Substitutions in a minibinder against a DUF892 family protein

The starting design is a 63-residue minibinder that rests its second and third helices against a mostly helical surface of its target, a DUF892 family protein from Mucilaginibacter. All structures and binding outcomes here are computed predictions, and none has been measured.

Target sequence: MTQPSKQTLSDDSLRTVFVEQLTILYNAKTNLIENLPRLVEQCTFQNLKSALREDLEDSKTQMATLKEIFKLMAASWETEKCLGVDAMIREALQQVSYKQDNHYESDMSILFYLSAIQNMQVGACKILHLLAKKIAYQPYAQLVLECLDISRDNSKLIQYVAGEYFDIAPDA

Starting binder sequence: MTEEEREELKRLFREAMALLDKKDSEYARFLKEEVYAHYYSASDPASVRRTRKTLRYAIRAMG

Predicted complex (target, then binder):
């Protein structure tokens, strides 16, 4: 098998990739749930604070949905670090701490990091949704789609807050 | 969409538009069009959730 364009992944490999990526997303949500309350407390813009609170509650909902997917697959997750998300959250907390005397710059730092984290989740959920459809079990695909829709809506809310902050219509 | 959801969205829409009509900024004009588009396209559960979120944000931002 020397021509990769004709090679397909086995069902076992597809399942392995799905569980691995689902575990990474689950651990990213765990990190967010643990750290978002500190970011909420440090926010000064009321609508940014409200957006963070909504993201926190939605992350709990998404985590419950991910647990249901694991149960339906008869799979367990292992605690693994999601190093990219963990690093972005740590850096956001450091910037907020560094900028305690400048609420504008602190809130802007939160906007940038949260937007990046939300869009990483949108990207992950898009590919997971395709993979769930390839695995051909309808409940997985629908549950991943619900997580995707929530992440898309939270990403949009952050764009509204940024547009409000600059008094500029956000890009589509 | 349930009748309860329809009445909720109608109430939120009227409140958001009343606040937005008092503003004369580029962002307010943008948000007014967003609110309008979401409200009149809301039907399935996902679009209802999205519309509620947008309307509540608009009320907080313009209130």
């Amino acid at each position: 098998m020397t021509q990769p364009s004709k090679q397909t992944l086995s069902d076992d490999s597809l399942r392995t990739v799905f569980v691995e990526q689902l575990t990474i997303l689950y651990n990213a949500k765990t990190n967010l749930i643990e750290n978002l309350p500190r970011l909420v407390e440090q926010c000064t813009f009321q609508n940014l604070k409200s957006a963070l609170r909504e993201d926190l509650e939605d992350s709990k909902t998404q985590m419950a949905t991910l647990k249901e997917i694991f149960k339906l697959m008869a799979a367990s997750w292992e605690t693994e670090k999601c190093l990219g998300v963990d690093a972005m959250i740590r850096e956001a907390l450091q910037q907020v701490s560094y900028k305690q005397d400048n609420h504008y710059e602190s809130d802007m730092s939160i906007l940038f990091y949260l937007s990046a984290i939300q869009n990483m989740q949108v990207g992950a959920c898009k590919i997971l949704h395709l993979l769930a459809k390839k695995i051909a079990y309808q409940p997985y695909a629908q549950l991943v789609l619900e997580c995707l829709d929530i992440s898309r809506d939270n990403s949009k809310l952050i764009q509204y807050v940024a547009g409000e902050y600059f008094d500029i219509a956000p890009d589509a | 969409m349930t009748e309860e959801e329809r009445e909720e969205l109608k109430r939120l829409f009227r409140e958001a538009m009343a606040l937005l009509d008092k503003k004369d900024s580029e962002y307010a004009r943008f948000l007014k069009e967003e609110v309008y588009a979401h409200y009149y396209s809301a039907s399935d559960p996902a679009s209802v959730r999205r519309t509620r979120k947008t309307l509540r944000y608009a009320i907080r931002a313009m209130g």

Binder helix 2 sets Y27, F30 and E34 around target Y160 and reaches the target loop from D167 to P170. From binder helix 3, R49, R50, K53 and R60 meet an acidic area formed by target E54, D58 and D153, while binder T54 and Y57 lie against target Y160. Each trial alters the running best, initially this design, and is compared with it.

1. What does R60Y do in binder helix 3? Result: The modelled interaction gets weaker. Binder R60 rests on target S50 and forms a salt bridge with target E54, whereas the tyrosine variant cannot be placed reliably. Losing a flexible, positive side chain beside an acidic residue may be the cause. The starting design stays the running best.

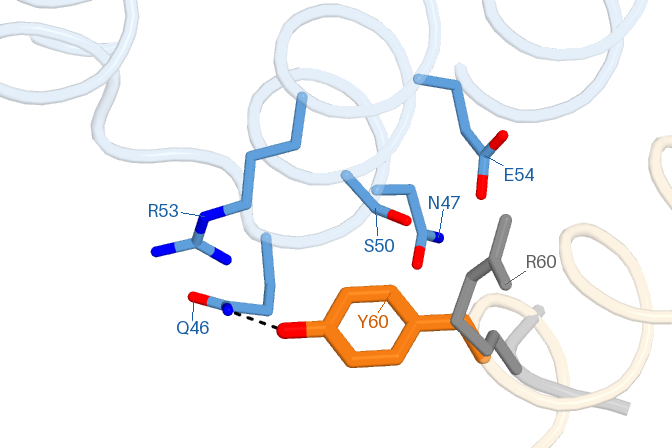
R60Y is shown with the old side chain in gray, the new one in orange and target Q46, N47, S50, R53 and E54 in blue. These views use one predicted model apiece and draw its polar contacts as dashes; the text goes by what most predictions agree on, which may be fewer bonds.

2. How does Y57I, also in helix 3, fare? Result: It weakens the modelled interaction and is dropped. Binder Y57 lies against target L157 and Y160, and hydrogen bonds to target E164 and the Y160 backbone. With isoleucine the binder's placement is uncertain, plausibly because a short, branched side chain supplies neither the ring's broad surface nor its hydroxyl.

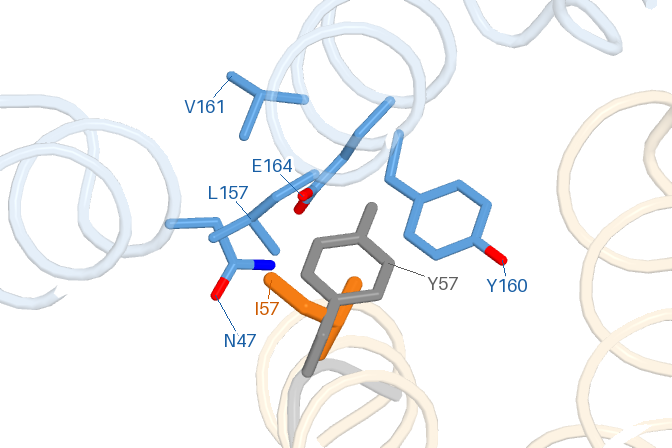
Y57I is shown with target N47, L157, Y160, V161 and E164.

3. What follows when A61L enlarges a side chain in helix 3? Result: A weaker modelled interaction follows, so alanine stays. Binder A61 only grazes target N47 and E164, and the leucine variant has no dependable predicted arrangement. There may be little room for a larger group beside these polar residues.

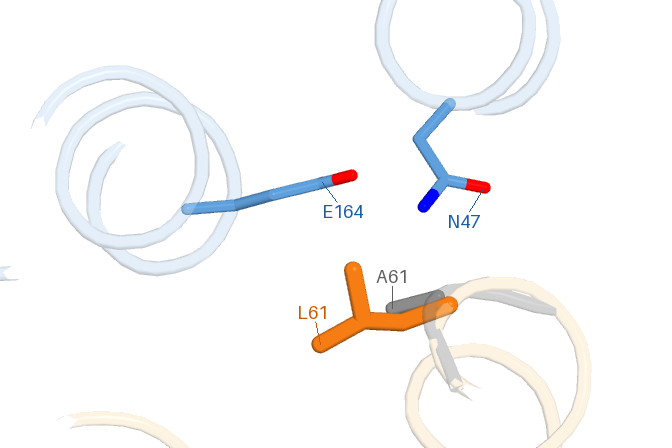
A61L appears beside target N47 and E164.

4. What is the effect of R49W in helix 3? Result: The modelled interaction weakens, and arginine is retained. Binder R49 forms a salt bridge with target D153, which neutral, bulky tryptophan cannot reproduce. That loss is a likely contributor, although the new complex is too uncertain for its contacts to be read.

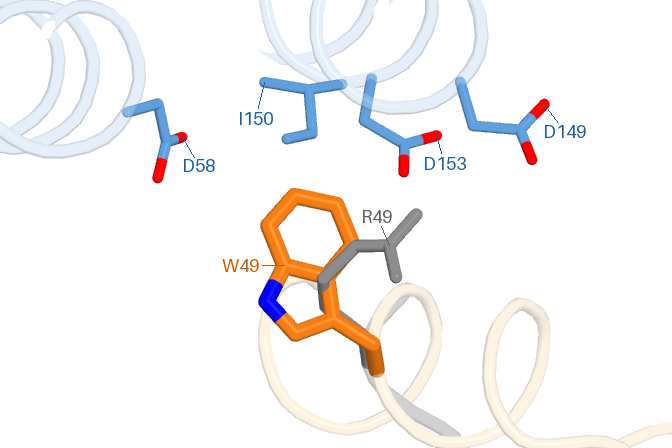
R49W is drawn with target D58, D149, I150 and D153.

5. How does the design respond to A61I? Result: Its modelled interaction gets weaker, leaving the running best unchanged. Alanine's light touch on target N47 and E164 gives way to a poorly defined complex. Isoleucine may crowd the site, as suggested for leucine, and its branching near the backbone generally suits a helix less well than alanine does.

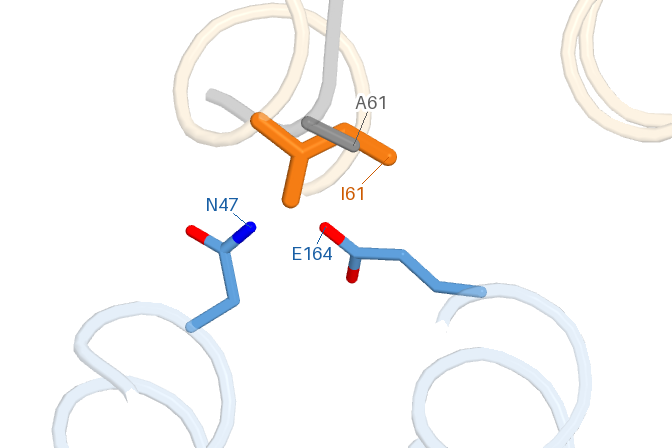
A61I is shown next to target N47 and E164.

6. What happens when F30Y adds a hydroxyl in helix 2? Result: The modelled interaction is about the same, and phenylalanine stays. Either ring sits against target Y160, A169 and P170. Tyrosine adds a hydrogen bond to target K156, and binder L31 comes to rest on target Y160, but binder S25 and the binder Y27 backbone lose their hydrogen bonds to target D167. The gains and losses appear to cancel.

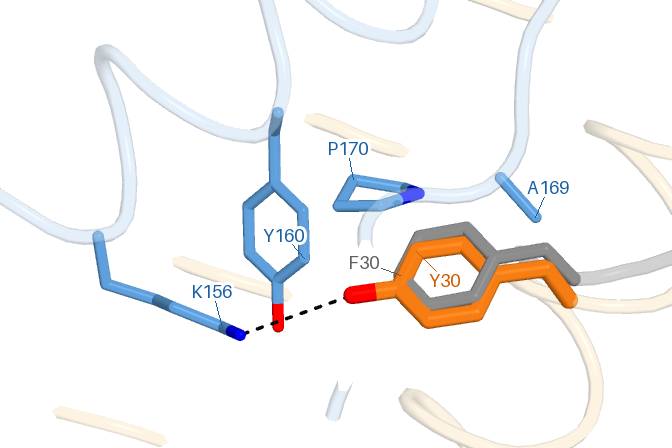
F30Y appears among target K156, Y160, A169 and P170.

7. What does a positive charge introduced by A61R do? Result: The modelled interaction becomes weaker, and alanine remains. Arginine could in principle pair with target E164, which alanine only brushes, but no trustworthy binding arrangement emerges. Since leucine, isoleucine and arginine all fall short here, size seems a better explanation than charge.

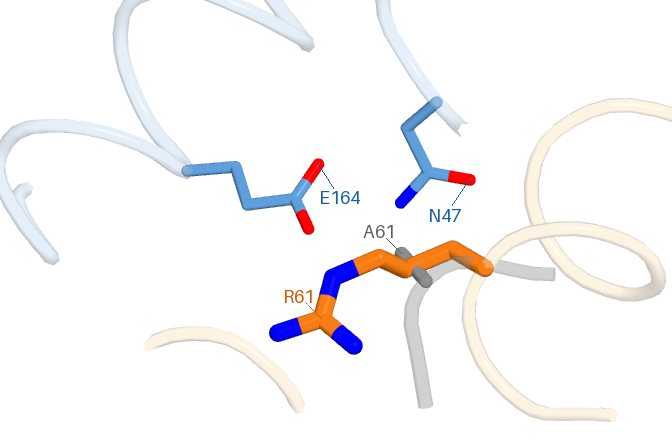
A61R is drawn beside target N47 and E164.

8. What happens when Y27F removes a hydroxyl in helix 2? Result: The modelled interaction gets much stronger, and this design becomes the running best. The side-chain hydrogen bond to the target Y160 backbone disappears, but the ring still nestles against target Y160, G163, E164, D167 and P170, and its backbone still bonds to target D167. Neighboring binder E26 now engages the target loop, lying on I168 and hydrogen bonding to D167 and the A169 backbone. Burying a hydroxyl means stripping away its water, so a plain ring may suit this pocket better and let the helix settle against the loop.

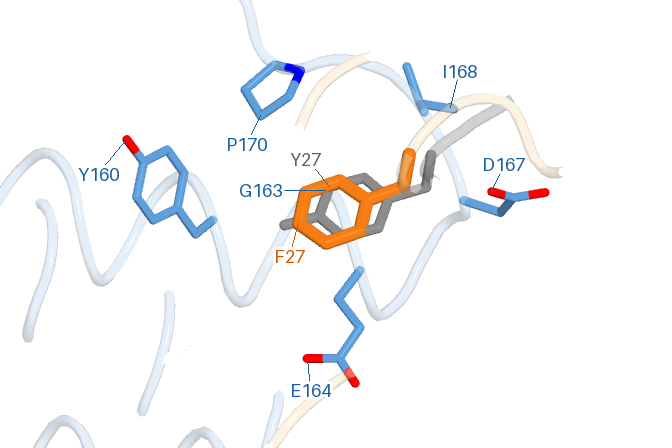
Y27F is shown with target Y160, G163, E164, D167, I168 and P170.

9. With Y27F carried forward, how does Y57R fare? Result: The modelled interaction is much weaker, so tyrosine is kept. In the running best, binder Y57 touches target N47, L157, Y160 and V161 and retains its hydrogen bonds. The arginine variant cannot be positioned with confidence. Together with Y57I, this suggests that the site favors an aromatic ring with a polar tip.

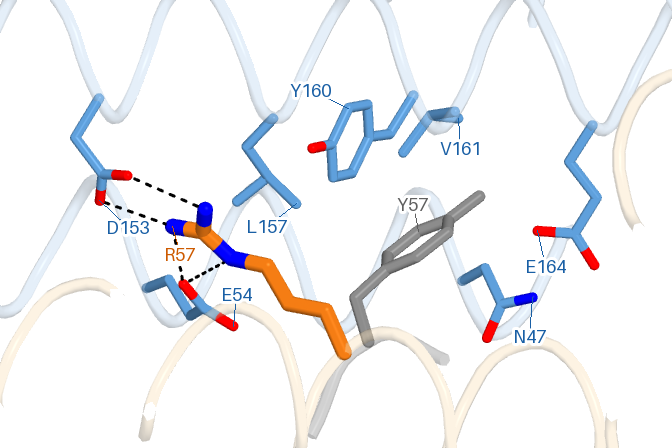
Y57R appears with target N47, E54, D153, L157, Y160, V161 and E164.

10. What comes of E34Y in helix 2? Result: A large weakening of the modelled interaction rules it out. Binder E34 forms a salt bridge with target K156, and both leans on and hydrogen bonds to target Y160. With tyrosine, the prediction leaves the binding arrangement unresolved. The lost negative charge probably matters, and the ring's bulk may add to the cost.

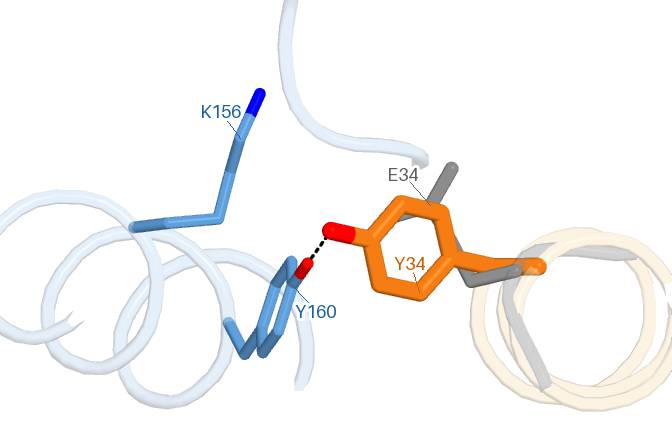
E34Y is drawn with target K156 and Y160.

11. What does E26G do at the start of helix 2? Result: It makes the modelled interaction weaker and is set aside. Glycine preserves the backbone hydrogen bond to target D167, but gives up glutamate's packing on target I168 and A169 and its bond to the A169 backbone. Binder Y57 also loses touch with target V161. The glutamate side chain seems to help hold the target loop, and glycine may loosen the helix as well.

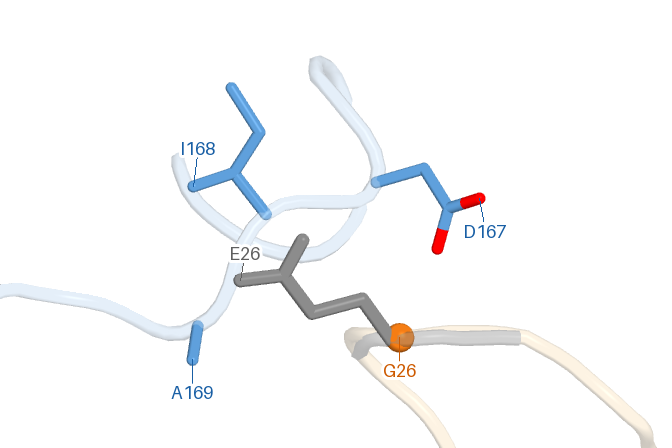
E26G is shown alongside target D167, I168 and A169.

12. How does removing a charge from helix 3 with K53M turn out? Result: The modelled interaction strengthens, making Y27F+K53M the running best. Lysine forms salt bridges with target E54 and D58, hydrogen bonds to target N154 and rests on target D153. Methionine gives up those polar links and lies against target D153, K156 and L157. Binder R49 now pairs with target D58 and touches target I150, while binder A46 meets target D149. Broader packing, with arginine taking over the pairing to target D58, plausibly outweighs the losses.

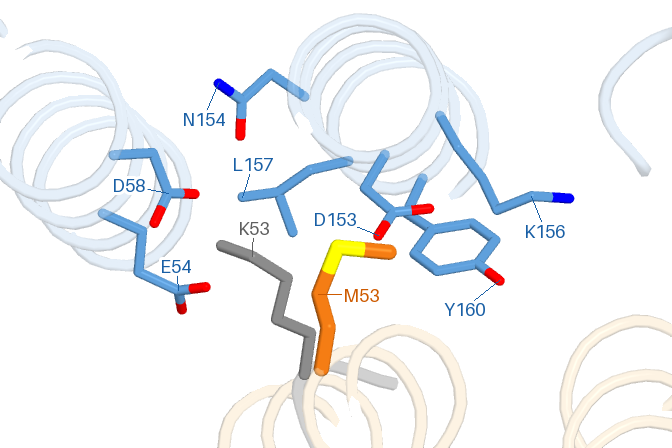
K53M appears with target E54, D58, D153, N154, K156, L157 and Y160.

13. What is the effect of A46S in helix 3? Result: The modelled interaction is essentially unchanged, and serine is not adopted. Alanine's packing against target D149 is exchanged for a hydrogen bond to the same residue. The new bond may do little more than replace those that both groups could make with water.

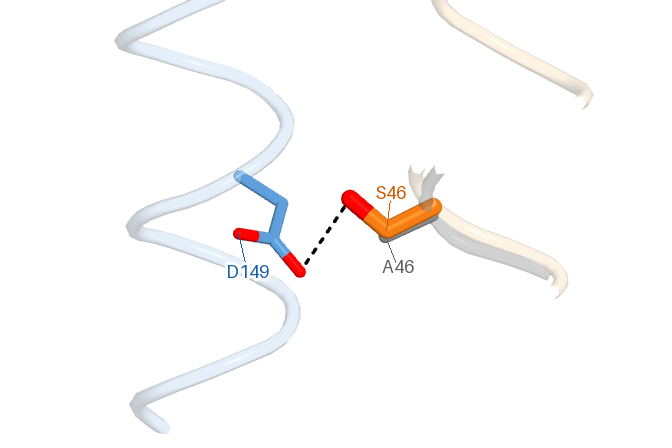
A46S is drawn beside target D149.

14. What happens when E34G removes a side chain from helix 2? Result: The modelled interaction gets weaker, so glutamate stays. Glycine makes no lasting contact with the target, forfeiting glutamate's links to target K156 and Y160. Binder H38 gains a hydrogen bond to target K156 and binder L31 settles on target Y160, but these apparently do not make up the difference.

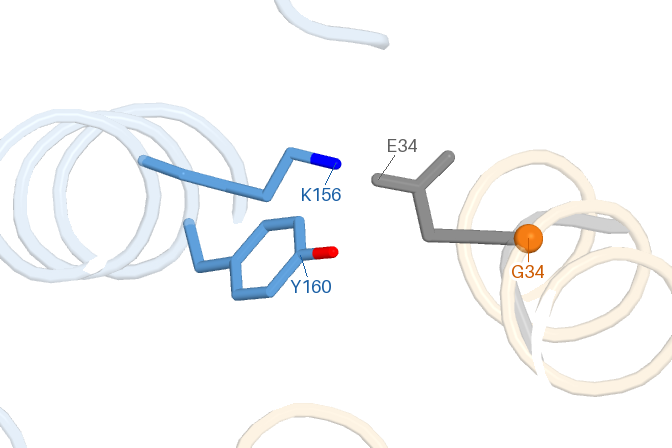
E34G is shown near target K156 and Y160.

15. How does the design respond to R50T in helix 3? Result: A stronger modelled interaction brings this substitution into the running best. Threonine keeps arginine's packing against target D153 and K156, and replaces the salt bridge to target D153 with a hydrogen bond. A short, neutral side chain may lose less freedom on binding, and it avoids placing a positive charge beside target K156.

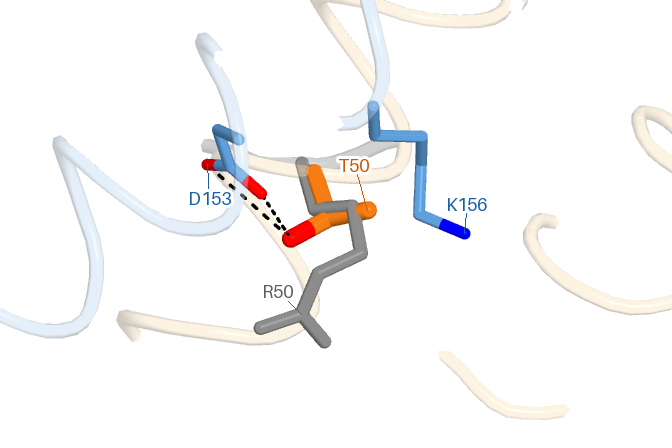
R50T appears next to target D153 and K156.

16. What does E34M do in helix 2? Result: The modelled interaction weakens, and the running best stands. Methionine only skims target Y160, lacking glutamate's hydrogen bond to it and the salt bridge with target K156. Binder L31 and M53 gain packing on target Y160, seemingly too little to compensate. Tyrosine, glycine and methionine all do worse here, which points to the carboxylate as the useful feature.

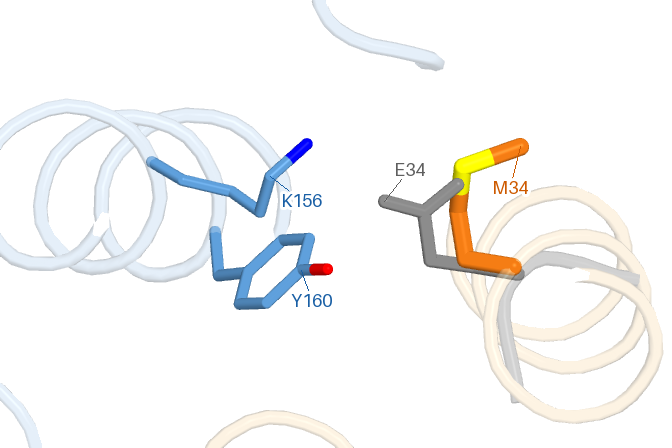
E34M is drawn near target K156 and Y160.

The best design overall carries Y27F+R50T+K53M. Its modelled interaction is much stronger than that of the starting design, and its interface is predicted with confidence.

Final binder sequence: MTEEEREELKRLFREAMALLDKKDSEFARFLKEEVYAHYYSASDPASVRTTRMTLRYAIRAMG

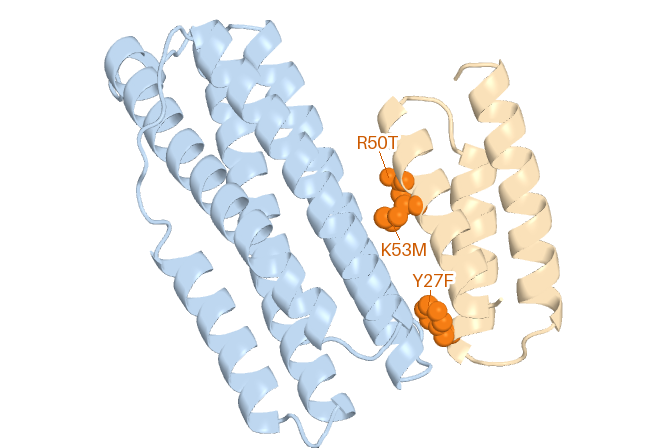
The whole final complex shows the target in pale blue and the binder in pale orange, with the side chains changed by Y27F+R50T+K53M as orange spheres.

For this target, the predictions favor a binder that surrounds target Y160 with aromatic rings: phenylalanine at binder position 27, phenylalanine or tyrosine at 30, and tyrosine at 57. They also favor glutamate at binder position 34, linking target K156 and Y160, and at binder position 26, holding the target loop from D167 to A169.

Along binder helix 3, the predictions favor positive charge only in places, despite the acidic target surface. Arginine is preferred to the aromatic residues tried at binder positions 49 and 60, but position 53 does better with nonpolar methionine and position 50 with small, hydrogen-bonding threonine. Alanine and serine serve about equally at binder position 46. The binder changes predicted to be worth avoiding are large side chains at 61, a ring hydroxyl at 27, glycine at 26, and loss of either the carboxylate at 34 or the tyrosine at 57.